# Side-chain changes in a minibinder against a Burkholderiaceae lipoprotein

The target, an ABC-type transport auxiliary lipoprotein component domain-containing protein from Burkholderiaceae: MNRRNVTLHTVLAAALVCLAGCSSPSPTFYALRADDGSAATSTAAPAVPTGAVALDVVVGPVTVPDMVDRPQIVTRNADNTIEMNEFARWAAPLKLDIGRVVAADLAQRLGAARVSTVDVGATTPPAWRVRVDITRIDSVLGDSVTIDAQWVVKPPGHAALTLGHTVAHEQVKSQDYGALVDAHDRALAAISADIAAAIRADHPTVGSATD

The starting design, a helical minibinder of 74 residues: SRERELRDRAMYLAADLAIYAKGPLHLELLRAVEELAGEDDARVVYRAILELIEKYPDDVYDEDLARQFRRVFA

Predicted structure:
């Protein structure tokens, strides 16, 4: 066999091996889930009176710390190093997904409320405004998720602002990212519960039934 | 009275501006709305809030609200 034919086959075979070696594993994408199904399937009372219309709520803006404002799910290791996993990622920008989940959680908790994450620009009546500033997300695989949130509620037609602060701690019972994301869902549900309670305290007829 | 109505309108718009403000303006407006809650002088409210939104022009998220605020005494 002459040197030219051996060299051509060797170069072609090497090229094919290089192409086969370039495959990478696909990342898993995670989305937050609202706690909107459990109350809807419960017979524990729709808290919504028939006449409780006109409650519009707009959730936004939502901010998150710069460290977690990225596609990768960010976790803290036991030695306090930070890990950004290229193979476990948020399916949407985290602050947008938090806004969606908080809005859905509030809609469930307030009953007759129409809750959105964007000002739809309609000629609708004035709305409750809910701003959420997440100041800390501390996510530890197999351990816990801590979400520290400052929030502001503004009733329609009033200048009075209700400021609140919620620190939610949720256990992560297994070492997988699914369990970690589930803990984020529960932490956000706790924050939404505090916001809903603040809205009810300022407007007692929202979500209450009179006997 | 007309003074009370202007003061209330300035405060309502300031609270909306606070909710949507970015960066340092957000915290400054929250503080100002709280501090001005007992202020009866509409011009004191107006000047305090106007000074903040002009100090942080890039932190004003809703330009239509800022325009409405500037027109309170127009």
């Amino acid at each position: 066999m002459n040197r030219r034919n051996v060299t051509l086959h060797t170069v072609l075979a090497a090229a094919l091996v290089c192409l086969a070696g370039c495959s990478s594993p696909s990342p898993t994408f995670y989305a937050l889930r609202a706690d909107d199904g459990s109350a809807a399937t419960s017979t524990a009372a729709p808290a919504v009176p028939t006449g409780a219309v006109a409650l519009d709520v707009v959730v936004g803006p939502v901010t998150v710390p710069d460290m977690v404002d990225r596609p990768q799910i960010v976790t803290r290791n036991a030695d306090n190093t930070i890990e950004m996993n290229e193979f476990a990622r948020w399916a949407a920008p985290l602050k947008l997904d938090i806004g969606r989940v908080v809005a859905a959680d509030l809609a469930q908790r307030l009953g007759a409320a129409r809750v959105s994450t964007v000002d739809v620009g309609a000629t609708t009546p004035p709305a409750w405004r809910v701003r959420v500033d997440i100041t800390r997300i501390d996510s530890v695989l197999g351990d816990s998720v801590t979400i520290d949130a400052q929030w502001v509620v503004k009733p329609p037609g009033h200048a009075a602002l209700t400021l609140g602060h919620t620190v939610a701690h949720e256990q992560v019972k297994s070492q997988d990212y699914g369990a970690l994301v589930d803990a984020h869902d529960r932490a956000l549900a706790a924050i939404s519960a505090d916001i809903a309670a603040a809205i009810r305290a300022d407007h007692p007829t929202v979500g209450s039934a009179t006997d | 009275s007309r003074e009370r109505e202007l003061r209330d309108r300035a405060m309502y718009l300031a609270a909306d501006l606070a909710i949507y403000a970015k960066g340092p303006l957000h915290l400054e407006l929250l503080r100002a709305v709280e501090e001005l809650a007992g202020e009866d002088d509409a011009r004191v409210v107006y000047r305090a809030i106007l000074e903040l939104i002009e100090k942080y022009p890039d932190d004003v998220y809703d330009e239509d609200l800022a325009r409405q605020f500037r027109r309170v005494f127009a």

The site spanned strands and adjoining loops of the target. The strands presented the basic residues R129, R131 and K154 alongside hydrophobic V152 and L163, while the loops supplied P61, D119 and the stretch from G157 to L161. The binder met this surface with Y12, A15, D16, I19 and Y20 of helix 1, A21 of the following loop, and H26, L30 and V33 of helix 2. All structures and outcomes here were computed, with no affinity measurements behind them.

1. The change D16Y, in helix 1, ranked far worse than the starting design. The aspartate had formed a salt bridge with target K154, and the variant could not be placed reliably on the target. A neutral ring cannot pair with lysine as a carboxylate does, so the lost charge was a likely cause. D16 was retained.

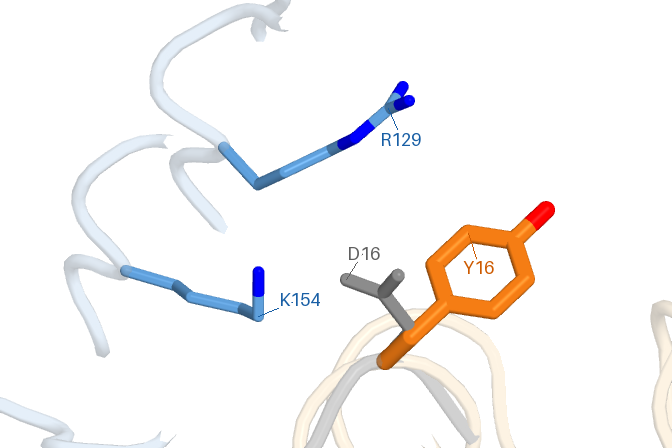
D16Y laid onto the earlier design's pose near target R129 and K154, with the old side chain gray, the new one orange and target residues blue. These views use one predicted model apiece and draw its polar contacts as dashes; the text goes by what most predictions agree on, which may be fewer bonds.

2. Together, A15W and Y20M in helix 1 and V33I in helix 2 were predicted to be severely damaging and were discarded. A15 had nestled against target K154, A159 and L161, Y20 had hydrogen-bonded to target R129, and V33 had touched target L161. No dependable binding mode emerged. Crowding by tryptophan and loss of the tyrosine hydroxyl were both plausible causes, but could not be separated.

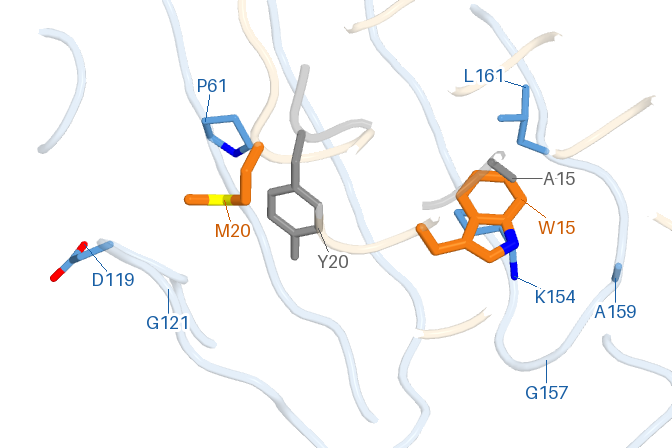
Y20M and A15W, with target P61, D119, K154, A159 and L161.

3. With A37S in helix 2, the binder was more likely to bind, by the model, and this variant became the best design so far. Neither alanine nor serine made a lasting contact with the target. Elsewhere, binder L30 gained contact with target L163, and binder Y61 with target D119, so the effect may have been indirect.

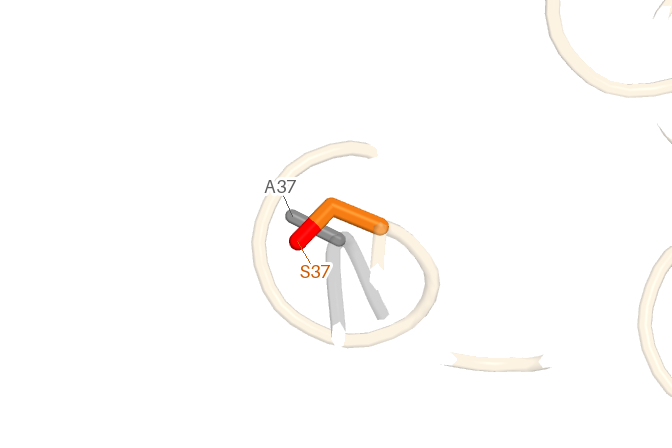
A37S, with no target residue near enough to be drawn.

4. The loop change Y61T ranked worse and was not kept. The tyrosine had rested against target D119 and hydrogen-bonded to its backbone. Threonine made no persistent contact, presumably because its shorter side chain could not reach as far.

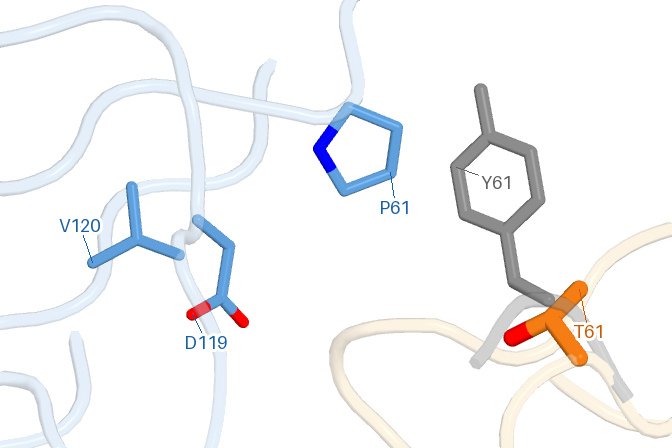
Y61T, with target P61, D119 and V120.

5. I19W, in helix 1, made the design far less likely to bind, by the model. Isoleucine had lain against target V152, K154 and L161 while its backbone hydrogen-bonded to target R131. With tryptophan the binder's position became uncertain, suggesting that the large indole fitted poorly where the two chains came so close. I19 stayed.

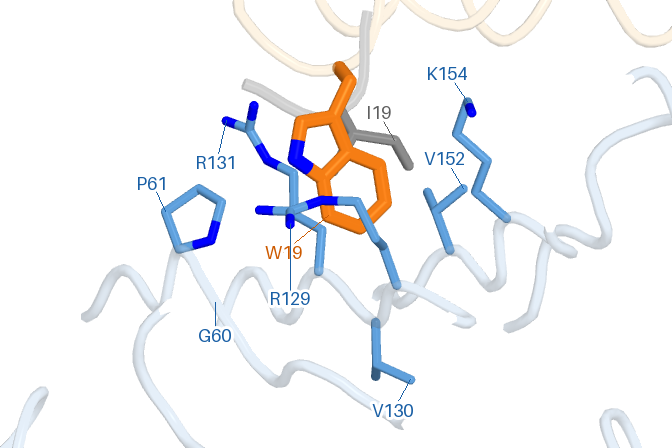
I19W, with target R129, R131, V152 and K154.

6. Y12D, also in helix 1, was predicted to be advantageous and joined A37S in the best design so far. The tyrosine had simply leaned on target K154, G157 and H158. Aspartate still touched G157, but added a salt bridge to K154 and a hydrogen bond to the H158 backbone. Binder D16 also gained a salt bridge to target R129. These polar interactions apparently outweighed the lost packing of binder I19 and L30 against target L161 and L163, respectively.

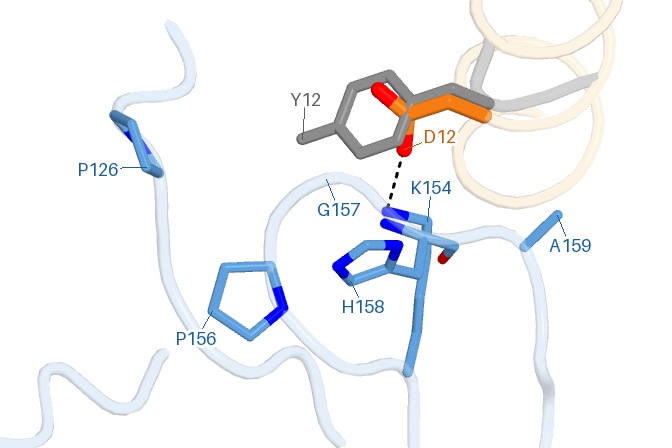
Y12D, with target K154, G157, H158 and A159.

7. A variant carrying R4Y, D12T and A21Y ranked far worse and was set aside. In helix 1, R4 had made no sustained target contact, whereas D12 had paired with target K154. The backbone of loop residue A21 had hydrogen-bonded to target R131. No well-defined complex was predicted, perhaps because threonine lacked the charge or because tyrosine disturbed the loop.

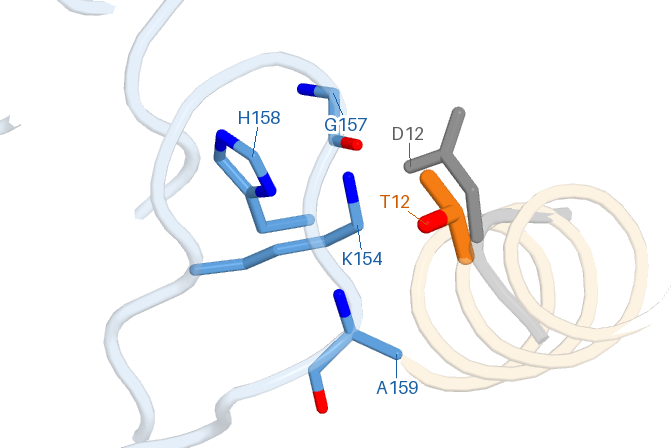
D12T laid onto the earlier design's pose, with target K154, G157, H158 and A159.

8. The combination of D16E, I19F and A21E was predicted to be highly damaging and was dropped. D16 had bridged target R129 and K154, and the backbones of I19 and A21 had both held target R131. The variant found no convincing placement. Glutamate preserved the charge at position 16, but all three side chains grew, which may have spoiled the close fit.

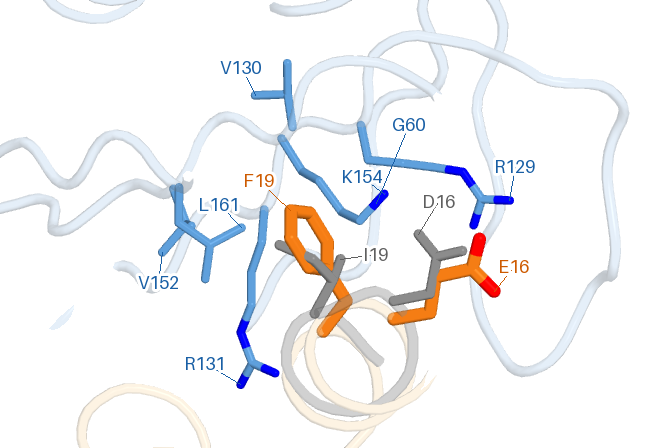
I19F and D16E, with target R129, R131, V152 and K154.

9. With D16K, I19W and the helix 4 change D64S, the design was far less likely to bind, by the model, and none was kept. Its position on the target was unresolved. Lysine put a positive charge where aspartate had paired with target R129 and K154, probably causing repulsion, although I19W alone had already been very damaging. D64 had only grazed target T123.

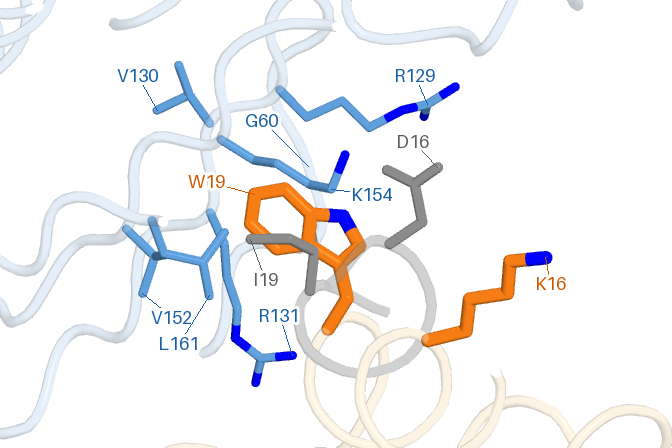
I19W and D16K, with target R129, R131, V152 and K154.

10. R4Y, D12E and V33S together ranked worse, leaving the best design so far unchanged. Position 4 still made no lasting contact. E12 kept the salt bridge to target K154, but its hydrogen bond moved along the target backbone from H158 to G157. Binder D16 lost its link to target R129, and S33 scarcely reached target L161, although binder I19 regained contact with that leucine. Either the longer acid or the loss of valine's hydrophobic surface could have been responsible.

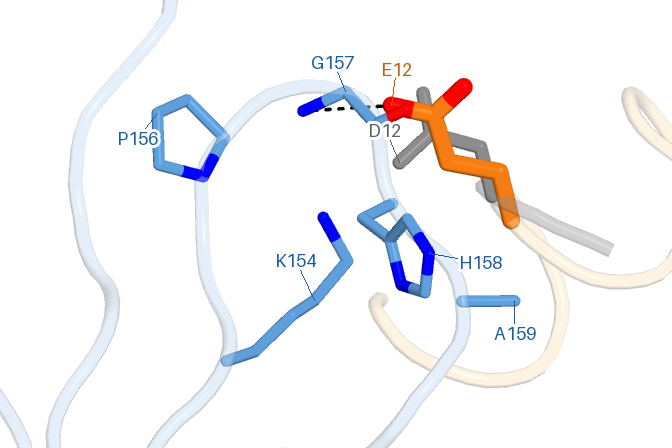
D12E, with target K154, G157 and H158.

11. Three leucines in helix 1, D12L, A18L and Y20L, were predicted to be strongly damaging and were not carried forward. L12 touched target G157 and H158 without the aspartate's polar bonds. L20 lost the hydrogen bond to target R129 and only brushed the surface, and binder D16 lost its salt bridge to the same arginine. L18 reached target L161, but binder A15 lost that contact. Hydrophobic packing seemed a poor substitute for the polar network.

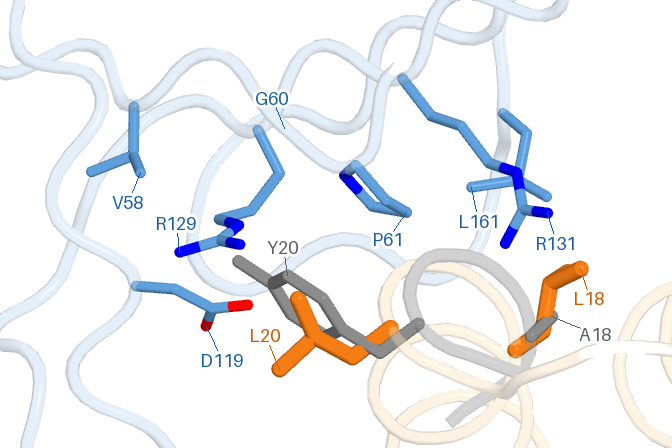
Y20L and A18L, with target P61, R129, R131 and L161.

12. D12N, combined with the loop changes Y61T and D62S, ranked better, and all three entered the best design so far. Asparagine replaced the salt bridge to target K154 with a hydrogen bond and preserved the contacts with target G157 and H158, so a charge was apparently unnecessary here. The binder loop gave up its contact with target V120 and its faint approach to target G121 and A122. These contacts did not explain the gain, and Y61T alone had ranked worse in an earlier background.

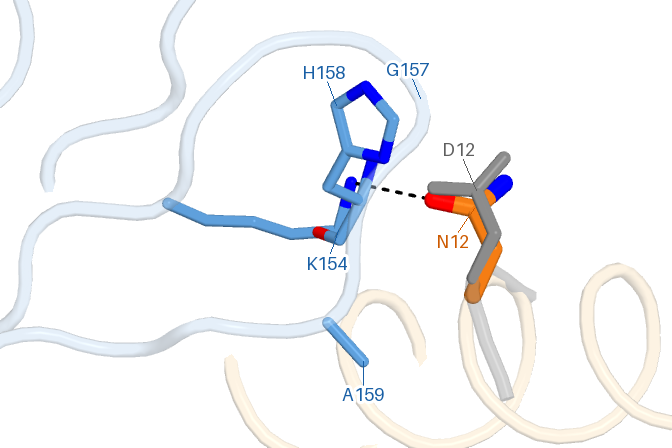
D12N, with target K154, G157, H158 and A159.

13. The single change Y20Q left the binder far less likely to bind, by the model. The tyrosine had covered target P61, D119 and R129 and hydrogen-bonded to the arginine, and without it no reliable arrangement was found. Glutamine can form hydrogen bonds but lacks a broad, rigid ring, which suggested that shape mattered too. Y20 remained.

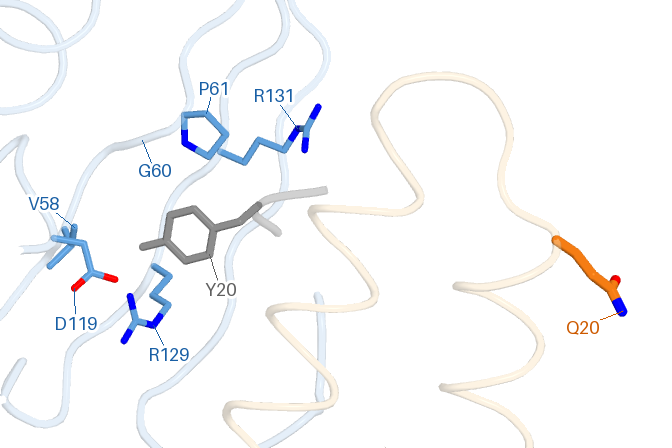
Y20Q laid onto the earlier design's pose, with target P61, D119, R129 and R131.

14. The variant with I19F, Y20F and H26F ranked far worse and was rejected. F19 kept the isoleucine's contacts and added target R129 and V130. F20 and F26 still touched target R129 and R131, respectively, but could no longer hydrogen-bond to them. In helix 2, L30 and V33 lost contact with target V152 and L161. The missing polar groups, displacement by the larger F19, or both may have caused the decline.

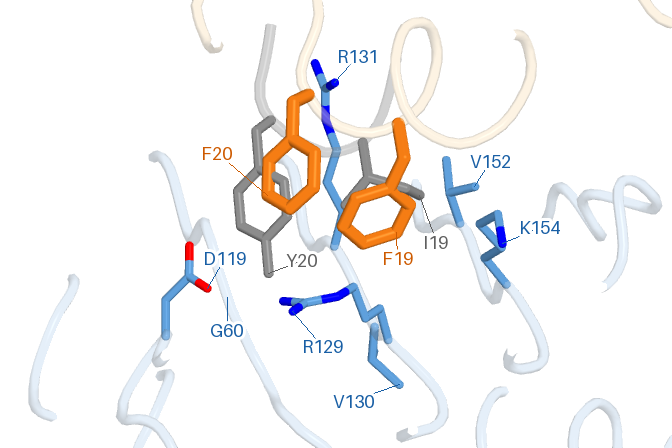
I19F and Y20F, with target R129, V130, R131, V152 and K154.

15. D16W was predicted to be damaging and was not adopted. Tryptophan lay against target R129 and K154 but formed neither salt bridge, and binder N12 lost its hold on target G157 and H158. Binder R71 gained a salt bridge with target D119 while approaching the like charge of target R129. As with D16Y, losing the carboxylate was the probable cost, though why the larger ring did less harm in this later background was unclear.

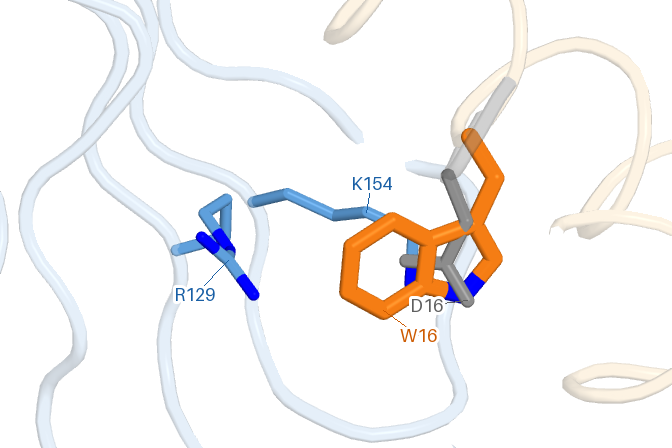
D16W, with target R129 and K154.

The best design overall was variant 12, which differed from the start by Y12N, A37S, Y61T and D62S. It ranked far better than the starting design, and its interface was predicted with confidence.

Its sequence: SRERELRDRAMNLAADLAIYAKGPLHLELLRAVEELSGEDDARVVYRAILELIEKYPDDVTSEDLARQFRRVFA

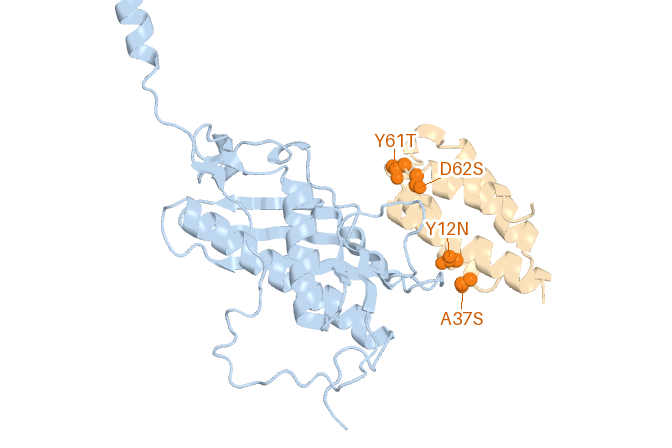
The whole final complex, with the target pale blue, the binder pale orange and the side chains that differ from the start as orange spheres.

The predictions favored a binder that supplied polar partners to the target's three basic residues. Binder D16 paired with target R129 and K154, and binder Y20 offered R129 both a ring and a hydroxyl. Binder H26 and the backbones of I19 and A21 held target R131. At binder position 12, asparagine or aspartate suited the space between target K154 and the H158 backbone.

Around this network, the favored design used nonpolar side chains at M11, A15, I19, L30 and V33 to cover target V152, K154, A159 and L161. Serine was preferred at binder position 37 despite having no steady contact, while T61 and S62 were favored only as a set with N12. The predictions argued most directly against aromatic residues at position 16, tryptophan at 19 and glutamine at 20. On the weaker evidence of combined changes, they also discouraged enlarging A15 or A21, making V33 small and polar, and removing the hydrogen-bonding groups at positions 12, 20 and 26.